# Shaping a nanobody against a halobacterial response regulator

The target comes from a response regulator of Halobacteria, a protein with CheY-like receiver, AAA-type ATPase and DNA-binding domains. The sequence used here may represent just one domain.

Target sequence: MATSSIDEPRVLIVDDEEPIADLYQHHLSDSYDVRKGYGGEEALEKVDETVDVVLLDRRMPDLSGDEVLTRIRAKDFDCRVVMVTAVNPEADIVEMPFDDYLNKPVEKDTLLDAVAHQLTVRSTARRFRN

The binder is a nanobody of 122 residues, starting from this sequence: QVQLVESGGGVVQAGGSLRLSCAASGSPISLYNVAWYRQAPGNVRRLVAAIFRSGGVTNYEDSVRGRFTISRDNAENTVSLQMNSLKPEDTAIYYCNVKLYAGRGGEAEESWGQGTQVTVSS

The two are predicted to dock like this:
Amino acid sequence: MATSSIDEPRVLIVDDEEPIADLYQHHLSDSYDVRKGYGGEEALEKVDETVDVVLLDRRMPDLSGDEVLTRIRAKDFDCRVVMVTAVNPEADIVEMPFDDYLNKPVEKDTLLDAVAHQLTVRSTARRFRN
Amino acid sequence: QVQLVESGGGVVQAGGSLRLSCAASGSPISLYNVAWYRQAPGNVRRLVAAIFRSGGVTNYEDSVRGRFTISRDNAENTVSLQMNSLKPEDTAIYYCNVKLYAGRGGEAEESWGQGTQVTVSS
């Protein structure tokens, strides 16, 4: 039903629990162009300069979300990264370069609000690119 | 664009309490992850506590866990740090901070308040 010919913002959902990733896709697909990765390596294959927001689980068996975040930030991408996880943050995570942190379970409206906010912030940040 | 002003510091006896406030203007504080840092004389600035934009997720440095509580008050456009069971080691200038990451290379633009002094006498 969504018209993909419009320049919709693109959201990458990364969660090794496929039903959770599928649920978030259902929540977001009316508003956004959604990609899914079911693990950290798949996330790194699918993230590129066209992705505007990444929703990133921390605890994944192949490559943790923390490692994925580090690798995304080492690249020349300007995507926003929202951690979405059941894990409470530990003392040293605050210095990691994520843009927001949501505890599961996440309601649809909370997820939509978090994505919309990051797109507003991203537009401001883009003004400072070459 | 967001400006931050801290208040609530002062001199207090060990074992006492203070409540710090970080007031935002120019933008709703509810839109940001907010952190409190402190800097003791002769030391580097260190994280004390953070509250993420979601409001329900908080983080504390080990030495303050169980004694300090960070909270958000959207109606007042503030973030507060309730500091209980204060110790002389908590003496420092306390700063409120928000960061905005530009994505590229982990770069951040930051806003800091001017700081508020907390002095805990034994």
């Amino acid at each position: 039903m969504a018209t993909s010919s419009i320049d919709e913002p693109r959201v990458l959902i990364v969660d090794d629990e496929e039903p959770i990733a599928d649920l978030y896709q259902h929540h977001l697909s009316d508003s956004y162009d959604v990609r899914k990765g079911y693990g950290g390596e798949e996330a790194l294959e699918k993230v590129d300069e066209t992705v505007d927001v990444v929703l990133l689980d921390r605890r994944m068996p192949d490559l943790s979300g923390d490692e994925v975040l580090t690798r995304i930030r080492a690249k020349d991408f300007d995507c926003r990264v929202v951690m979405v996880t059941a894990v409470n943050p530990e003392a040293d995570i605050v210095e990691m370069p994520f843009d927001d942190y949501l505890n599961k379970p996440v309601e649809k409206d909370t997820l939509l609000d978090a994505v919309a906010h990051q797109l507003t912030v991203r537009s401001t940040a883009r003004r400072f690119r070459n | 664009q967001v400006q931050l002003v801290e208040s609530g510091g002062g001199v207090v006896q060990a074992g006492g309490s203070l409540r710090l406030s970080c007031a935002a203007s120019g933008s709703p504080i509810s839109l940001y992850n907010v952190a409190w840092y402190r800097q003791a004389p002769g030391n580097v600035r260190r994280l004390v506590a953070a509250i993420f934009r979601s409001g329900g997720v908080t983080n504390y440095e080990d030495s303050v866990r169980g004694r300090f509580t960070i909270s958000r008050d959207n109606a007042e456009n503030t973030v507060s740090l309730q500091m209980n069971s204060l110790k002389p080691e908590d003496t420092a200038i306390y700063y409120c901070n928000v960061k905005l990451y530009a994505g590229r290379g982990g770069e951040a633009e930051e806003s800091w308040g001017q700081g508020t002094q907390v002095t805990v006498s034994s």

The site spans the target's loop residues from P89 to D99, the strand from D100 to N103, and a helical stretch from T110 to R129, along with R73, R80 and their neighbors. Numbering is sequential along each chain and follows no antibody scheme.

All structures and outcomes here are computational predictions, judged at the interface rather than measured. Each round tries one substitution on the baseline, the best design so far.

## Round 1: G105->R

Binder G105, in CDR3, forms a backbone-to-backbone hydrogen bond with target R73. With arginine, the prediction is essentially unchanged, and the baseline stays. The backbone now bonds to target K75, so one link probably just replaces another.

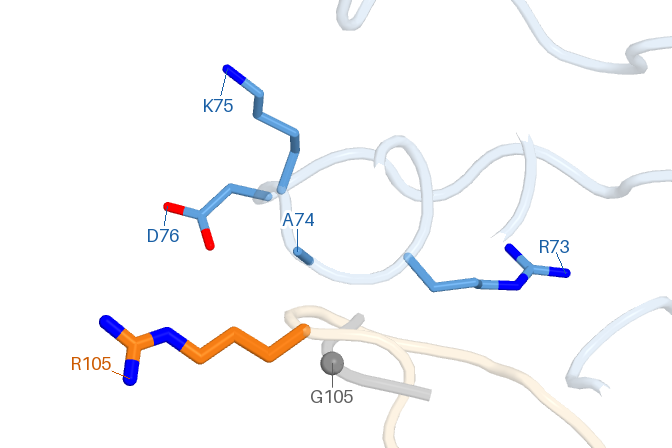
G105->R, with the old residue in gray, the new one in orange, and target R73, A74, K75 and D76 in blue. These views use one predicted model apiece and draw its polar contacts as dashes; only those that persist from model to model count as bonds in the text.

## Round 2: G106->F

Next along CDR3, G106 only grazes target R73. Phenylalanine comes out about even and is not kept. Its ring lies against target T70, R73 and P97, but the added contact may be offset by the cost of accommodating it.

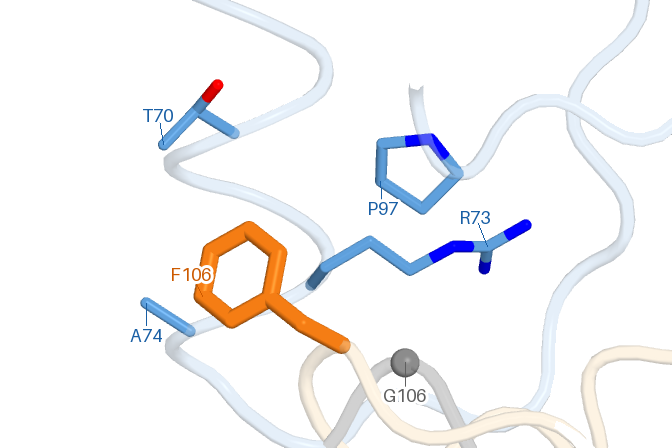
G106->F beside target T70, R73, A74 and P97.

## Round 3: A102->L

Binder A102, also in CDR3, makes only faint contact with target D78, R80 and A125. Leucine brings a predicted gain and enters the baseline.

The longer side chain rests against target A125, F128 and R129, while binder L100 and E109 also pick up contact with F128. Leucine likely covers a nonpolar patch on the helix that alanine is too short to reach.

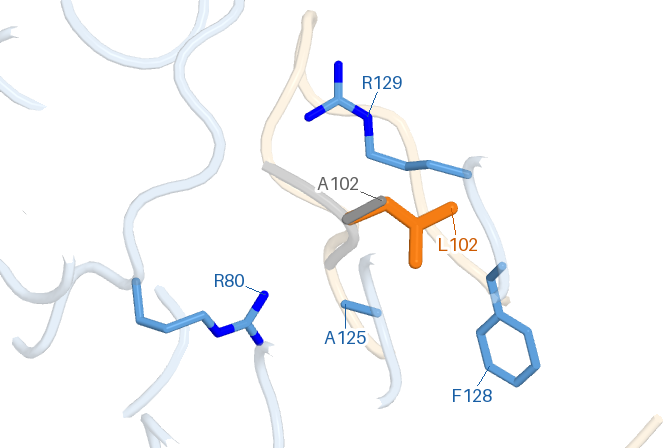
A102->L with target R80, A125, F128 and R129.

## Round 4: Y101->F

In CDR3, binder Y101 leans on target P97 and hydrogen bonds through its backbone to target R80. Removing its hydroxyl gives a predicted loss, so tyrosine stays. Phenylalanine preserves both interactions, and the contacts do not explain the difference.

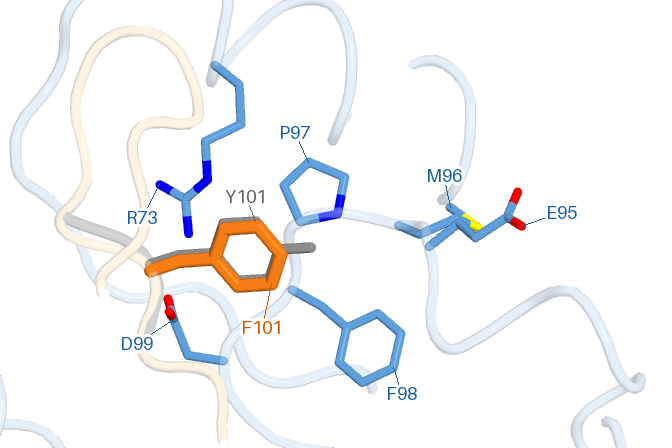
Y101->F near target R73 and the stretch from E95 to D99.

## Round 5: S54->A

Binder S54, in CDR2, hydrogen bonds to target D100 through both backbone and side chain. Alanine makes no appreciable difference to the prediction, and the baseline keeps serine. The backbone bond survives, and a new contact with target A114 may make up for the missing hydroxyl.

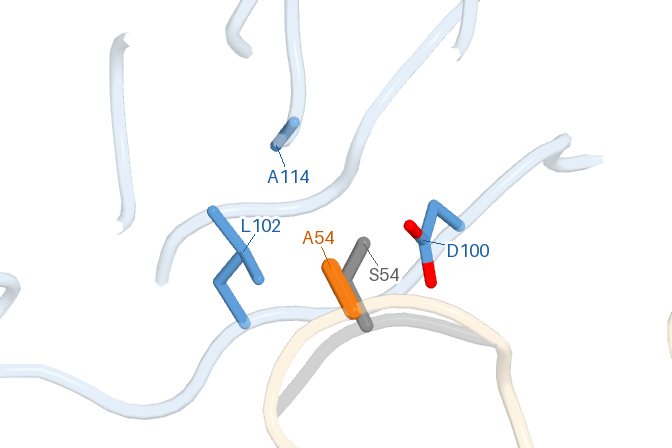
S54->A with target D100, L102 and A114.

## Round 6: G55->N

The neighboring CDR2 residue, G55, lightly brushes target L102. The result with asparagine is a predicted gain, and it is carried forward.

N55 sits against target L102, plausibly extending the binder's coverage of the strand. Farther away, binder L31 gains contact and a backbone hydrogen bond with target H117, and binder Y37 settles against target E95. Some of the benefit may therefore be indirect.

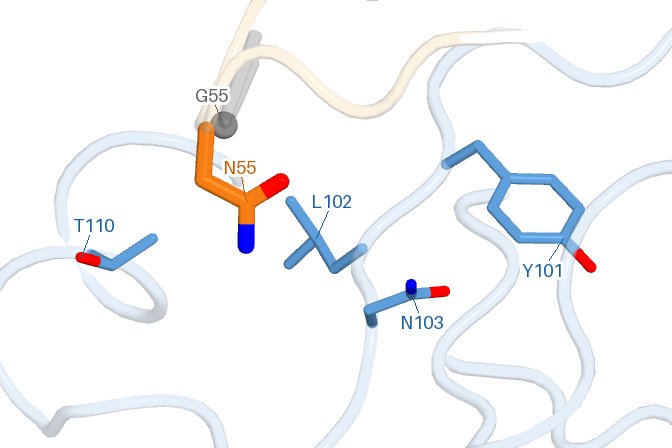
G55->N alongside target Y101, L102, N103 and T110.

## Round 7: N55->L

Binder N55, now resting on target L102, is exchanged for the similarly sized but nonpolar leucine. A predicted loss follows, and asparagine remains.

Leucine touches both L102 and T110 on the target. However, binder S54 loses contact with target L102, and binder L31 trades target H117 for V121. These rearrangements may outweigh the new contact, or the spot may suit a polar amide better.

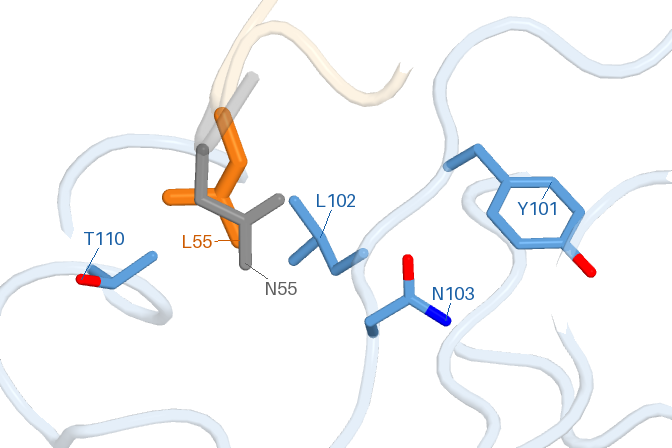
N55->L alongside target Y101, L102, N103 and T110.

## Round 8: G106->L

In the current baseline, binder G106 skims target R73 and P97. Leucine here produces a predicted loss and is dropped.

It reaches target P97, but binder G105 loses its backbone bond to target R73, and binder E109 parts from target F128. The branched side chain may displace the loop. Size alone is an unlikely explanation, since phenylalanine is tolerated in the starting design.

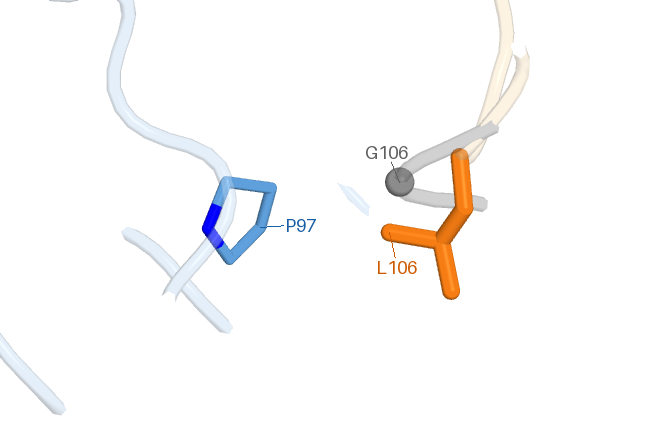
G106->L next to target P97.

## Round 9: F52->P

The ring of binder F52, in CDR2, nestles among target P89, V94, F98 and Y101. Proline causes a large predicted loss, leaving the baseline as it is.

Of those partners, only target Y101 remains, and binder N33 shifts its hydrogen bond from the target backbone at D99 to F98. Proline probably leaves a hydrophobic hollow unfilled, and its constrained backbone may also distort CDR2.

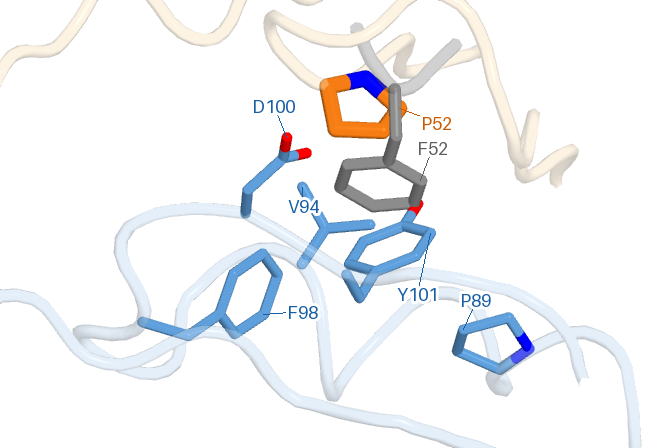
F52->P among target P89, V94, F98, D100 and Y101.

## Round 10: L102->Q

Binder L102 lies against target A125, F128 and R129, with a backbone hydrogen bond to R129. Switching to glutamine leads to a predicted loss, so leucine is retained.

Glutamine keeps only the contact with R129, and binder L100 and E109 both let go of target F128. It has the length, but its polar tip seems a poor match for this patch.

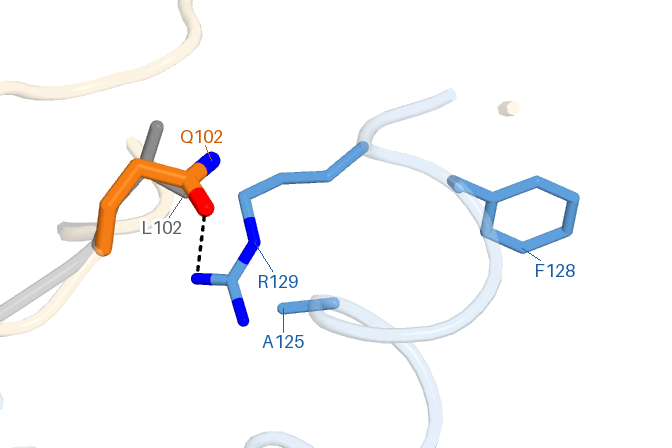
L102->Q facing target A125, F128 and R129.

## Round 11: L102->T

Threonine now replaces the same binder leucine, which covers target A125, F128 and R129. The design registers a predicted loss and is set aside. T102 hardly reaches A125 and R129, and binder L100 loses target A125 and F128. A short side chain that branches near the backbone apparently cannot span the gap.

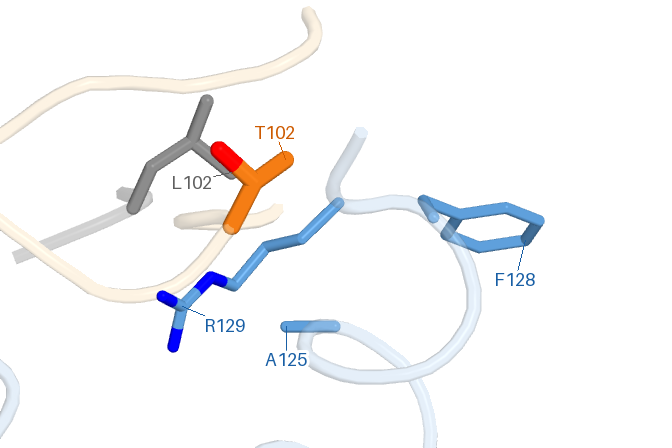
L102->T facing target A125, F128 and R129.

## Round 12: S54->H

Binder S54 hydrogen bonds to target D100 and, in this baseline, also touches target L102. Histidine yields a predicted loss, and serine stays.

H54 keeps the backbone bond and meets target D113 and A114, but binder L31 and N33 lose their links to target H117 and D99, respectively. Since alanine gives up the serine hydroxyl without penalty, the ring's bulk is the likelier problem.

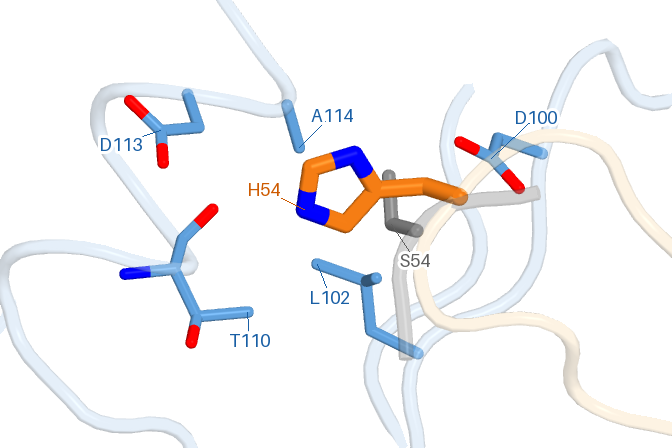
S54->H with target D100, L102, T110, D113 and A114.

## Round 13: G105->P

Binder G105 still holds its backbone hydrogen bond to target R73. With proline the predicted loss is large, and glycine remains.

The ring contacts target R73, A74 and K75, but the hydrogen bond disappears. Proline has no backbone NH to donate and restricts the loop's shape. Arginine, which is tolerated, keeps a backbone bond to this region, suggesting that the backbone matters more here than the side chain.

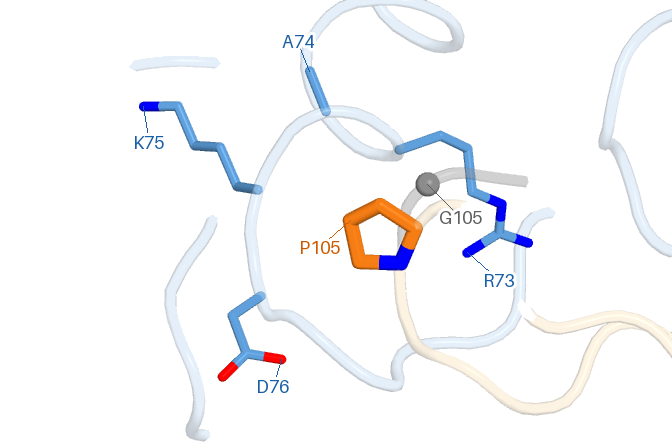
G105->P beside target R73, A74, K75 and D76.

## Round 14: N59->D

In CDR2, N59 hydrogen bonds to the backbone of target P89 and sits against P89, E90 and V94. Aspartate has nearly the same shape. It brings a large predicted loss and is not adopted.

D59 still touches P89 and E90, but loses the hydrogen bond and the V94 contact. The likely reason is that a carboxylate cannot donate to a backbone carbonyl and is repelled by E90. A new salt bridge between binder K99 and target E95 does not make up the difference.

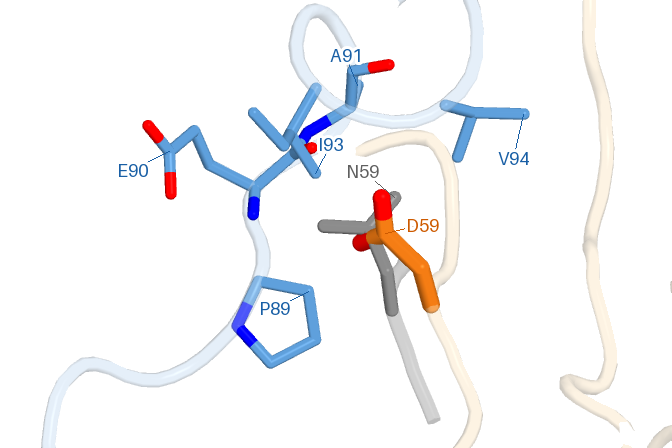
N59->D near target P89, E90, A91, I93 and V94.

## Round 15: L102->A

This substitution returns binder L102, in contact with target A125, F128 and R129, to its starting identity. The outcome is a predicted loss, so the baseline holds.

Alanine only brushes target D78, R80 and R129, and binder F52, N55 and V57 shed contacts too. This supports the idea that leucine's reach still matters with N55 in place.

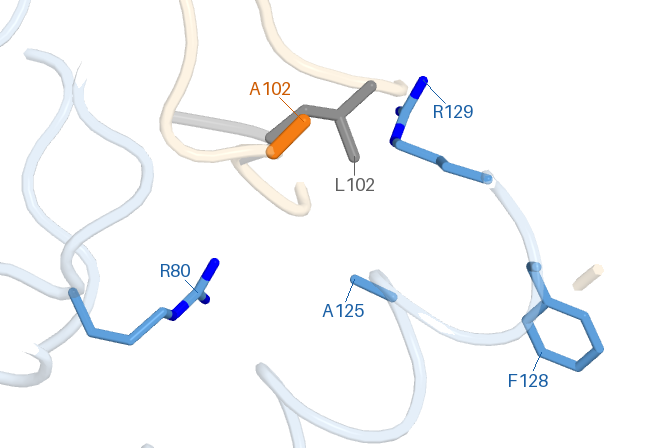
L102->A with target R80, A125, F128 and R129.

## Round 16: N33->R

Binder N33, in CDR1, hydrogen bonds to the backbone of target D99, in an acidic neighborhood. Arginine results in a predicted loss and is discarded.

It bonds to the backbone of target V94 instead, while binder L31 loses target H117 and binder Y37 no longer rests on target E95. Despite its complementary charge, arginine is probably too long for this space.

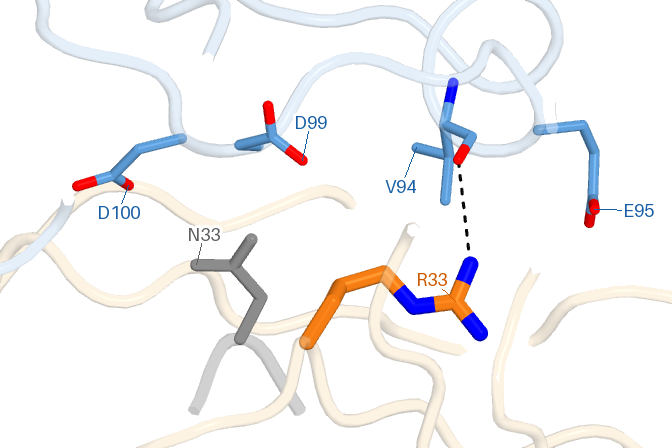
N33->R near target V94, E95, D99 and D100.

## Round 17: G106->A

Binder G106, at the fringe of target R73 and P97, receives a methyl group. This gives a predicted gain, and alanine joins the baseline.

A106 makes only glancing contact with P97, and binder L47 loses contact with target A91, so the contacts do not account for the gain. One possibility is that alanine steadies the flexible loop without displacing it.

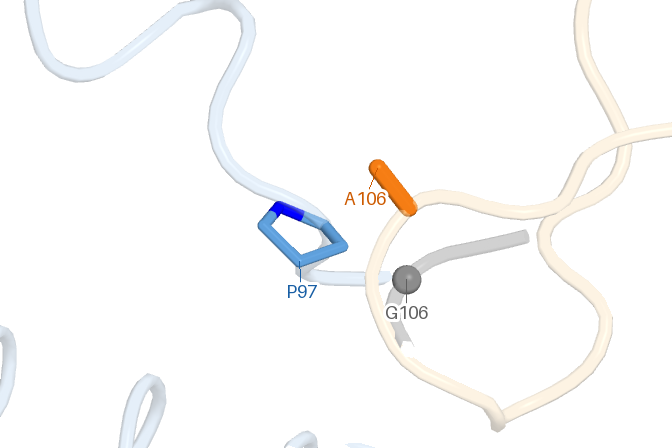
G106->A next to target P97.

## What this target wants from a binder

The best design carries A102->L + G55->N + G106->A. Together these give a large predicted gain over the start, with a confidently modelled interface.

Final sequence: QVQLVESGGGVVQAGGSLRLSCAASGSPISLYNVAWYRQAPGNVRRLVAAIFRSNGVTNYEDSVRGRFTISRDNAENTVSLQMNSLKPEDTAIYYCNVKLYLGRGAEAEESWGQGTQVTVSS

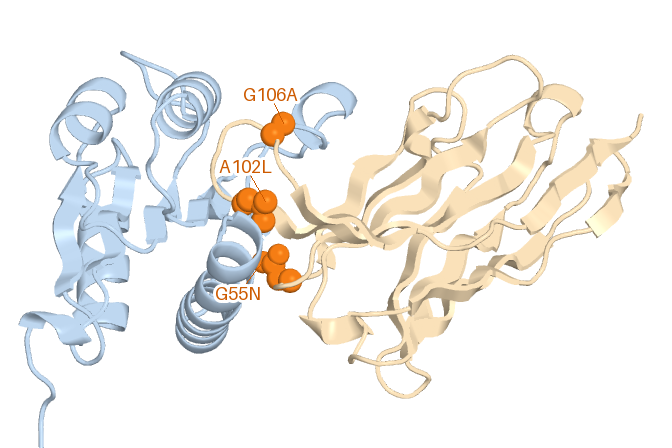
The final complex, with the target in pale blue, the binder in pale orange, and the side chains from A102->L + G55->N + G106->A as orange spheres.

The predictions favor hydrophobic anchors in both CDR2 and CDR3. Binder F52 supplies an aromatic ring against target V94, F98 and Y101, although proline is the only alternative tried. Binder L102 covers target A125 and F128, where shorter or more polar side chains fare worse.

Around these anchors, the predictions favor compact, neutral polar residues. Binder N33 and N59 hydrogen bond to the target backbone at D99 and P89. Binder N55 rests on target L102 and, in the final model, bonds to the backbone of target N103. Binder position 54 accepts serine or alanine.

Elsewhere in CDR3, the models prefer tyrosine to phenylalanine at 101, a backbone free to hydrogen bond at 105, and alanine at 106. The binder residues they argue against include proline at 52 or 105, aspartate at 59, arginine at 33, histidine at 54, and leucine at 55 or 106. On this surface, extra contact tends to bring no predicted gain when it comes at the expense of existing backbone hydrogen bonds.